Researcher: One serine stands out on this target. It sits in an Asp-Ser-Met motif, the place where carrier proteins of this kind take on their phosphopantetheine arm. The target is a phosphopantetheine attachment domain protein from Coriobacteriales, and the binder is a nanobody. Both chains are numbered sequentially.

Target sequence: MDEIKEQVRDMLQEILPDVDIDNTDDLVGSGAIDSMTSIMLVSAIEDEFEVRVSPLEMTPDNFASVDSIAALIERLLDE

Starting nanobody: EVQLVESGGGLVQAGGSLRLFCAASGFTVSDYDIAWLRQAPGKRREWVALINDGGRIFYADSVKDRFTISRDNAKNTVSLQMNSLKPEDTAIYFCARIEGIEPDLWGQGTQVTVSS

In silico complex, binder last:
């Protein structure tokens, strides 16, 4: 789990270099992640973890934080 | 009512080209992020291309340099030019309107079949 969180954090820092990931409570609600950056993140997740992220998973709850994104990845790996 | 309708699908030989169209009703395409997705048999729906309301464009790596998304504000359409088609491009292609990060409106889809 902590390994996945570190990878997610690294991806977010690359995609969102101007966002303070640690101090943003809701990446989607704050506007830090938008449609473009969410798809960039999904592409990175699919490549790194060899999973497929369905459009149905593109919800504010799933993409709100490092923790929620890591939990999504864990669910997809267990499928 | 708000609506997206895809058209332009069909059967094409590998190496060929097709142009898909996404016609919007009830809203202005340039005010939203619009995406093309596709779903091959037995697979989950995947992102193909997106054009945001500011005109920035994203392509999936698998289609980059072969597909071109564009927007025609006068016709209120978004189109997908697909060149150098491969059998693995065979899928139902959907356009979607994106609000925030979520697709909130889908078209019915148009079938693209690429024969080898």
């Amino acid at each position: 789990m902590d390994e996945i969180k570190e990878q997610v954090r690294d991806m977010l820092q690359e995609i969102l270099p101007d966002v303070d990931i640690d101090n943003t409570d809701d990446l989607v609600g704050s506007g830090a992640i938008d449609s473009m950056t969410s798809i960039m993140l999904v592409s990175a997740i699919e490549d790194e973890f060899e999973v497929r992220v369905s459009p149905l998973e593109m919800t504010p709850d799933n993409f709100a934080s490092v923790d929620s994104i890591a939990a999504l990845i864990e669910r997809l790996l267990d499928e | 009512e708000v609506q997206l309708v895809e058209s332009g699908g069909g059967l094409v030989q590998a190496g060929g080209s097709l142009r898909l169209f996404c016609a919007a009703s009830g809203f202005t395409v340039s005010d939203y992020d619009i995406a093309w997705l596709r779903q091959a048999p037995g697979k989950r729906r995947e992102w193909v291309a997106l054009i945001n309301d500011g005109g920035r464009i994203f392509y999936a790596d698998s289609v980059k340099d072969r597909f071109t998304i564009s927007r025609d504000n006068a016709k209120n359409t978004v189109s997908l030019q697909m060149n150098s088609l491969k059998p693995e491009d065979t899928a139902i292609y959907f356009c979607a309107r994106i609000e925030g990060i979520e697709p909130d409106l889908w078209g019915q889809g148009t079938q693209v079949t690429v024969s080898s």

Modeller: That serine is Ser35, at the start of a helix that also presents Met36, Ser38, Ile39 and Met40. Loops and a second helix add Val28, Ile33, Asp34, Pro55, Met58, Thr59, Pro60 and Phe63, so the site is mostly greasy with a few polar spots. The structures here are computed, and so is every binding effect: these are predictions, not measurements.

Researcher: How does the starting nanobody sit on it?

Modeller: In the model, the binder's Asp33 in CDR1 hydrogen-bonds to Ser35. Leu50 and Phe58 cover the Met36 and Ile39 side, and Ile101 in CDR3 reaches seven target residues, from Val28 to Phe63. This is the first baseline.

Researcher: Start with D33F/I101A, an aromatic for the acid in CDR1 and a smaller side chain in CDR3. Where does the mutant land relative to the baseline?

Modeller: Far below it, by prediction, so the baseline stays. Asp33 gives up its hydrogen bond to Ser35, and Ile101 its wide packing. Neither new residue has a reliable modelled position. Phenylalanine cannot replace a side-chain hydrogen bond, and alanine is small for Ile101's place, but the two effects can't be separated.

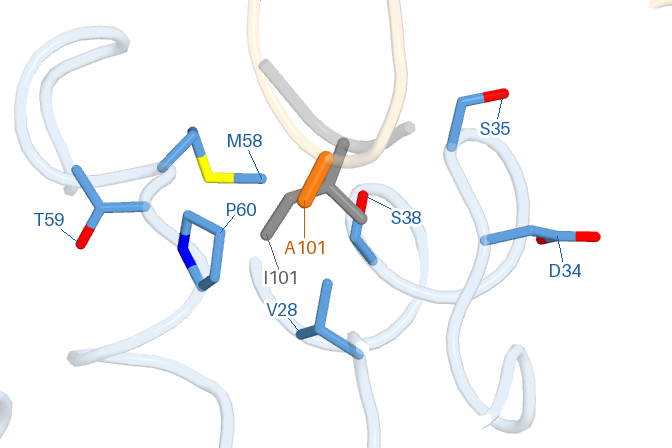
Close-up of I101A laid onto the earlier design's pose, old side chain gray, new one orange, with target residues Val28, Asp34, Ser35, Ser38, Met58, Thr59 and Pro60 in blue. Dashes in these pictures mark polar contacts in a single prediction; the text follows the consensus of the predictions, so the two can differ.

Researcher: Next, F58I/I101G, which trims CDR2 and strips the side chain from position 101. Is this mutant a poorer binder than the baseline?

Modeller: Yes, a much poorer one in the predictions, and the baseline is unchanged. Phe58 packs against the target's Met36, Ile39 and Met40, and Ile101 against its seven residues. The mutant's placement is too uncertain to read contacts from. Glycine has no side chain to fill Ile101's place, which probably matters, though F58I may contribute.

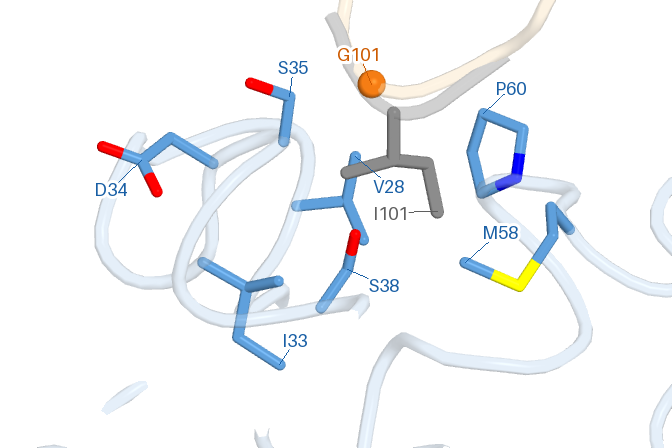
Close-up of I101G laid onto the earlier design's pose, with target residues Val28, Ile33, Asp34, Ser35, Ser38, Met58 and Pro60.

Researcher: Could you let me know whether F58G/G100Y is likely to hurt the interaction? It empties position 58 and puts a large aromatic in CDR3.

Modeller: Yes, it likely hurts it, so the baseline holds. Gly58 keeps only a faint contact with Met36. At position 100, the backbone hydrogen bond between Gly100 and Ser35 disappears, and Tyr100 merely grazes Val28, Asp34 and Ser35. The likely reason is lost greasy surface at 58 together with that lost bond.

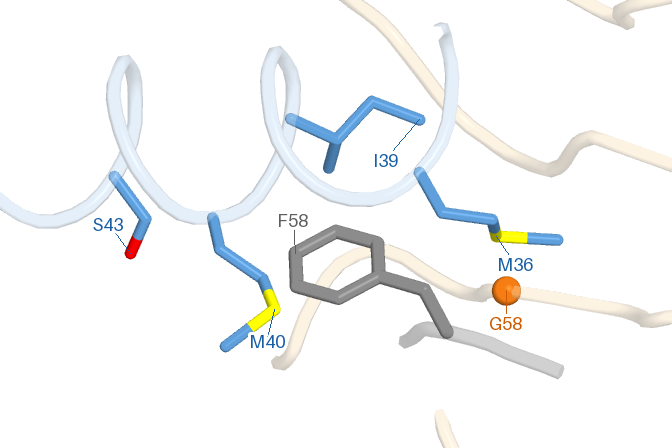
Close-up of F58G, with target residues Met36, Ile39, Met40 and Ser43.

Researcher: Now R56K/P103Y: one positive charge for another in CDR2, and an aromatic for proline in CDR3. Where does it land?

Modeller: Above the baseline, by prediction, and it becomes the new one. Tyr103 packs firmly on the target's Pro55 and Met58, where Pro103 makes only slight contact. The costs are Arg56's packing on Met36 and the framework Trp47's packing on Met58. The larger aromatic surface plausibly outweighs them, though the pair is tested only together.

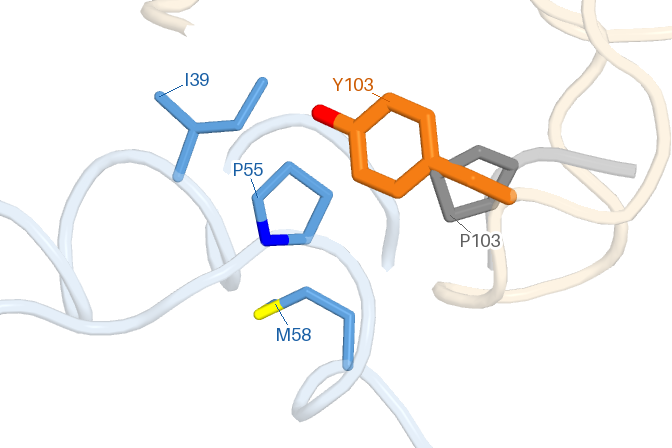
Close-up of P103Y, with target residues Ile39, Pro55 and Met58.

Researcher: From that baseline, I101L/Y103W keeps both positions greasy. Is this mutant a poorer binder?

Modeller: Yes, a far poorer binder in the predictions; the baseline stays. Leu101 keeps most of Ile101's packing but loses Asp34 and Met58. Trp103 holds Pro55 and Met58 and adds Ile39. The contacts don't fully explain so large a drop; leucine's different shape or tryptophan's extra bulk may fit poorly.

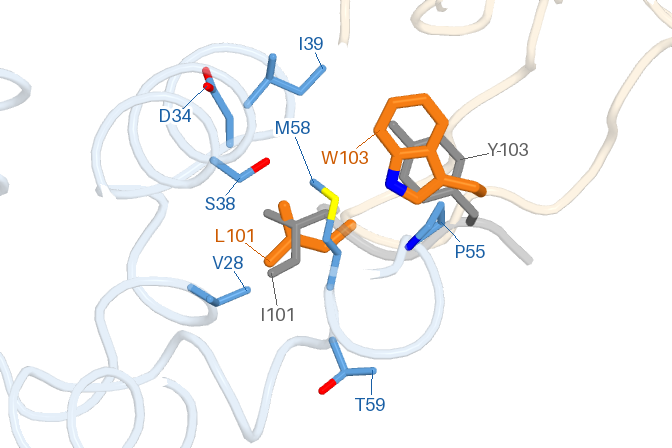
Close-up of I101L/Y103W, with target residues Val28, Asp34, Ser38, Ile39, Pro55, Met58 and Thr59.

Researcher: And I101W/E102M, a much bigger side chain beside one that swaps charge for grease? Is it likely to hurt the interaction?

Modeller: Yes, it is expected to hurt it badly, and the baseline remains. Ile101's broad packing and Glu102's contacts with the target's Thr59 and Pro60 have no dependable replacement in the model. Tryptophan is probably too big for the space isoleucine occupies, but E102M could share the blame.

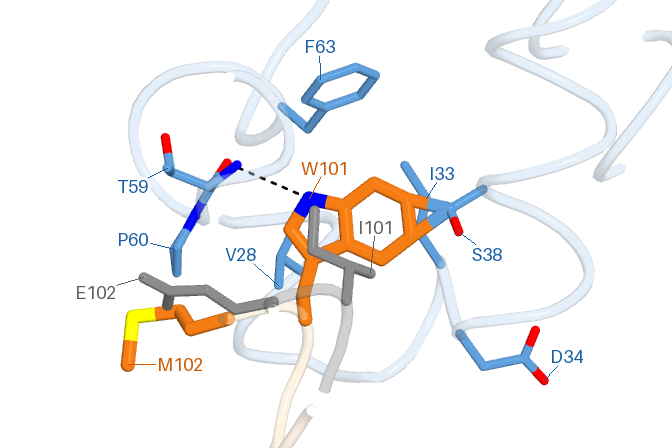
Close-up of I101W/E102M, with target residues Val28, Ile33, Asp34, Ser38, Thr59, Pro60 and Phe63.

Researcher: Take F58L/G100P, a smaller greasy residue in CDR2 and a stiffer one in CDR3. Where does it land?

Modeller: Far above the baseline, by prediction, so both mutations carry forward. In the outgoing baseline, Phe58 packs only on Met36, and Gly100 just brushes Asp34 and Ser35. Leu58 packs on Met36 and Ile39, and Pro100 forms a backbone hydrogen bond with Ser35. Proline's rigidity may help hold the loop, but the gain can't be divided between the two.

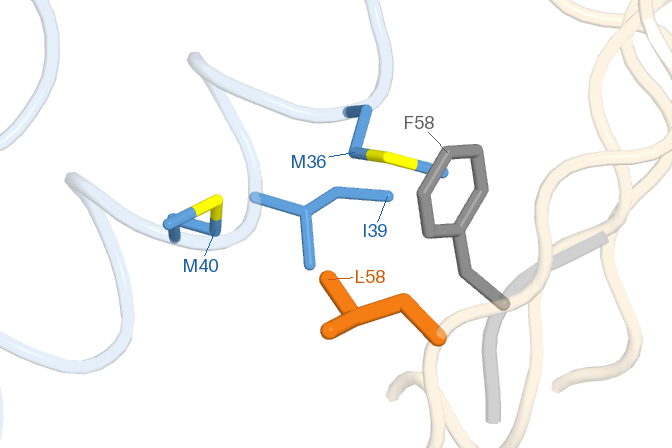
Close-up of F58L, with target residues Met36, Ile39 and Met40.

Researcher: L50K/I101P puts a charge in CDR2 and a proline at 101. Is it a poorer binder than the new baseline?

Modeller: Yes, much poorer as modelled, so the baseline stands. Leu50 packs on Ser35, Met36 and Ile39, and Ile101 still packs on six target residues. Neither replacement can be placed with confidence. A lysine charge suits the greasy Met36 and Ile39 badly, and proline lacks isoleucine's shape; either could be responsible.

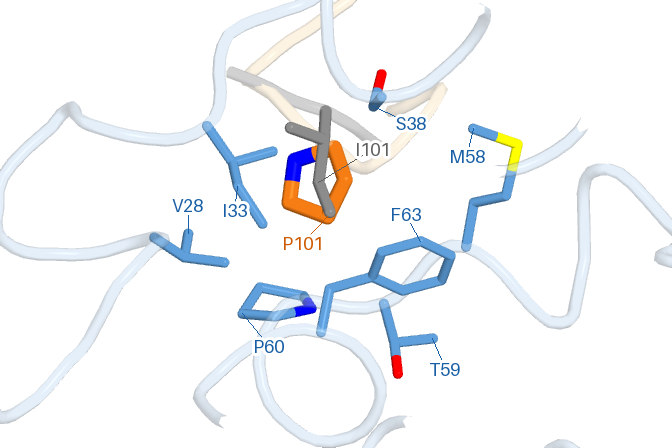
Close-up of I101P, with target residues Val28, Ile33, Ser38, Met58, Thr59, Pro60 and Phe63.

Researcher: Would E102D/Y103P hurt the interaction? It shortens the acid and removes the aromatic.

Modeller: Yes, severely, according to the predictions, and the baseline is kept. Asp102 only skims Met58, Thr59 and Pro60, while Pro103 retains a trace of contact with Pro55. Ile98 and Trp106 also lose their packing on Ser35 and Pro55. New contacts from Asn52 and Pro100 don't compensate. Both new side chains are smaller, which probably costs packing.

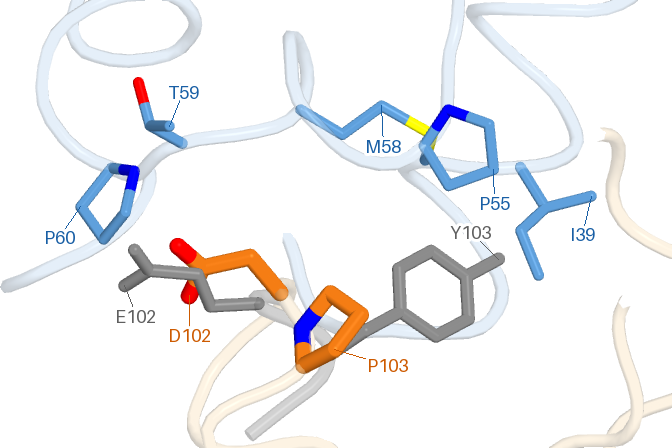
Close-up of E102D/Y103P, with target residues Ile39, Pro55, Met58, Thr59 and Pro60.

Researcher: D33T/E102G keeps a polar group in CDR1 but deletes the side chain at 102. Where does it land?

Modeller: Far below the baseline, by prediction, so nothing changes. Thr33 keeps both the hydrogen bond to Ser35 and the packing there. Gly102 loses Thr59 and Pro60, leaving a light touch on Met58, although Ile101 gains Pro60. The visible loss is at 102, but losing Asp33's charge may matter too.

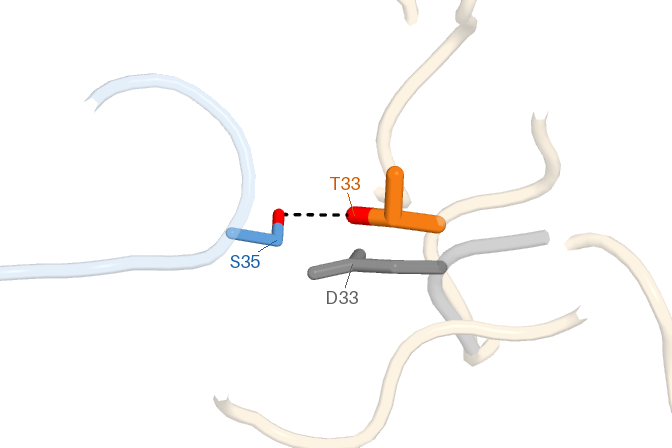
Close-up of D33T, with target residue Ser35.

Researcher: Is L50F/L58K a poorer binder? One CDR2 leucine becomes aromatic, the other charged.

Modeller: Yes, a poorer binder in the predictions, and the baseline holds. Phe50 packs on the same Ser35, Met36 and Ile39 as Leu50. Lys58 trades Met36 and Ile39 for Met40. A charged side chain is a weaker match for this greasy patch, which may explain the drop, though L50F isn't cleared.

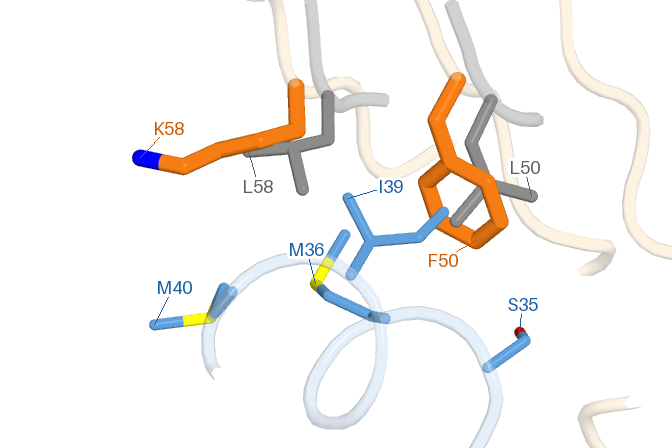
Close-up of L50F/L58K, with target residues Ser35, Met36, Ile39 and Met40.

Researcher: What about I101G/Y103F, which removes one CDR3 side chain and only a hydroxyl from the other? Is it likely to hurt?

Modeller: Yes, it probably does serious harm, so the baseline remains. Ile101's packing and Tyr103's hold on Pro55 and Met58 both lack a trustworthy counterpart in the mutant model. Glycine's missing side chain is the larger chemical change, but the prediction doesn't isolate it.

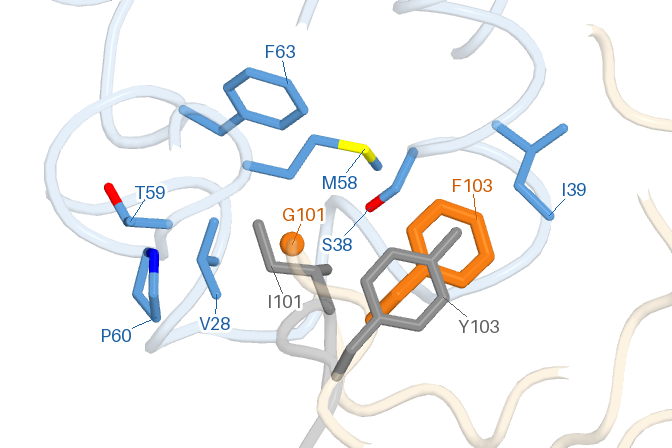
Close-up of I101G/Y103F, with target residues Val28, Ser38, Ile39, Met58, Thr59, Pro60 and Phe63.

Researcher: L58F/Y103P brings back the aromatic at 58 and the proline at 103. Where does it land?

Modeller: Far below the baseline, by prediction; the baseline is retained. Phe58 matches Leu58's packing on Met36 and Ile39. Pro103, however, barely meets Pro55 and loses Met58, and Trp106 loses Pro55. Trp47 picks up Pro55 and Met58, and Asn52 gains Met36, without rescuing the design. Losing tyrosine's broad surface is the likelier cause.

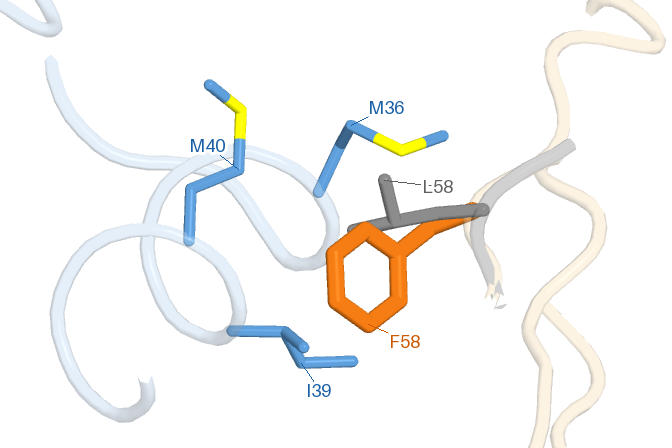
Close-up of L58F, with target residues Met36, Ile39 and Met40.

Researcher: Is L50N/L58N, with both CDR2 leucines made polar, a poorer binder?

Modeller: Yes, far poorer as predicted, and the baseline stays. Asn50 keeps Met36 but loses Ser35 and Ile39, and Asn58 has only marginal contact with Met36 and Ile39. Asn52 gains Met36. Polar amides probably suit this greasy surface less well than leucines.

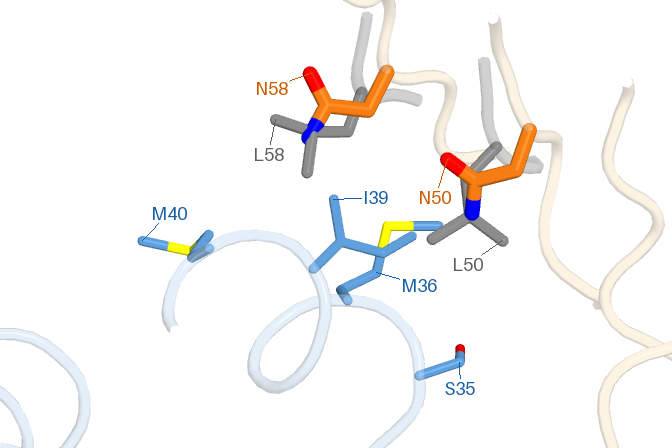
Close-up of L50N/L58N, with target residues Ser35, Met36, Ile39 and Met40.

Researcher: L50N/Y103F leaves Leu58 alone. Does it hurt the interaction?

Modeller: Yes, it is predicted to hurt it greatly, so the baseline is unchanged. Asn50 again holds Met36 without Ser35 or Ile39, while Asn52 gains Met36. Phe103 still packs on Pro55 and Met58. The contact loss points to the polar residue at 50, though the missing tyrosine hydroxyl could also count.

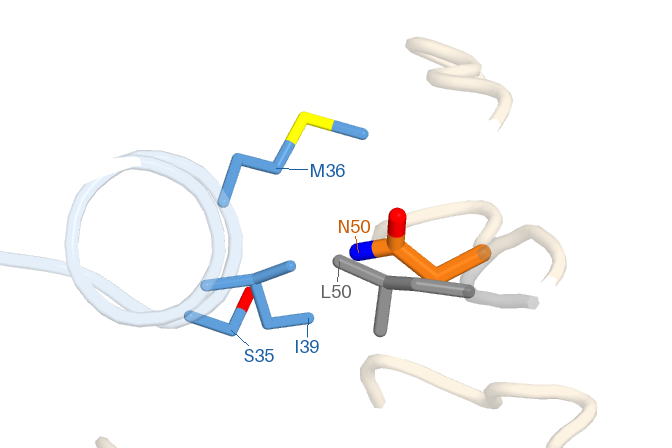
Close-up of L50N, with target residues Ser35, Met36 and Ile39.

Researcher: Then P100T/E102Y, a more flexible residue at 100 and an aromatic for the acid at 102. Where does it land?

Modeller: Below the baseline, by prediction, which therefore stays. Thr100 preserves the backbone hydrogen bond with Ser35. Tyr102 replaces Glu102's packing on Thr59 and Pro60 with weak contacts to Met58 and Thr59. Poorer packing at 102 is a plausible reason, but losing proline's stiffness may add to it.

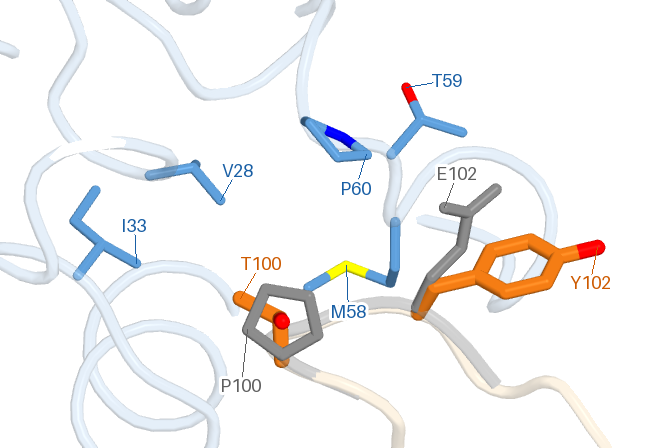
Close-up of P100T/E102Y, with target residues Val28, Ile33, Met58, Thr59 and Pro60.

Researcher: Which design stands at the end?

Modeller: The one carrying R56K/P103Y and F58L/G100P, predicted to bind far better than the starting nanobody.

Final nanobody: EVQLVESGGGLVQAGGSLRLFCAASGFTVSDYDIAWLRQAPGKRREWVALINDGGKILYADSVKDRFTISRDNAKNTVSLQMNSLKPEDTAIYFCARIEPIEYDLWGQGTQVTVSS

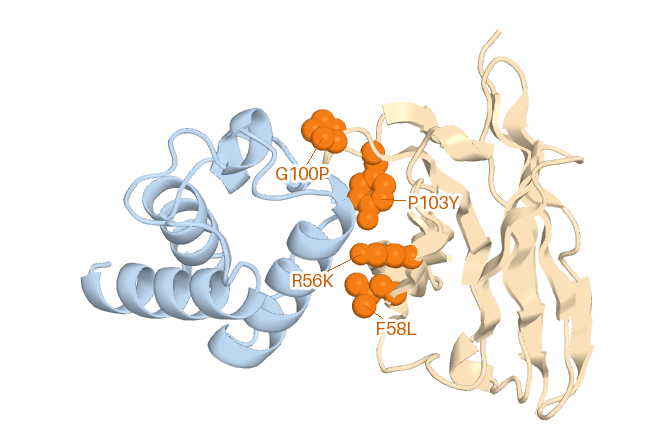
The whole final complex, target pale blue and binder pale orange, with the side chains that differ from the start as orange spheres.

Researcher: So what does this target want from a binder?

Modeller: The predictions favor these choices:

At 101, keep isoleucine. Alanine, glycine, leucine, tryptophan and proline all come with large predicted losses, always alongside a second mutation.

At 50 and 58, favor greasy side chains against Met36 and Ile39. Leucine serves at both; avoid lysine and asparagine. Phenylalanine keeps the contacts at either position, but its own effect is unresolved.

At 103, favor a broad aromatic over Pro55 and Met58. Tyrosine is the best supported, proline looks poor, and phenylalanine and tryptophan are never tested alone.

At 102, keep glutamate, which packs on Thr59 and Pro60. Every replacement accompanies a loss, none of them isolated.

Near Ser35, keep a hydrogen-bonding side chain at 33, with aspartate the safest choice, and proline at 100, where the backbone bond forms. That bond alone isn't enough, since the threonine mutant keeps it and still falls short.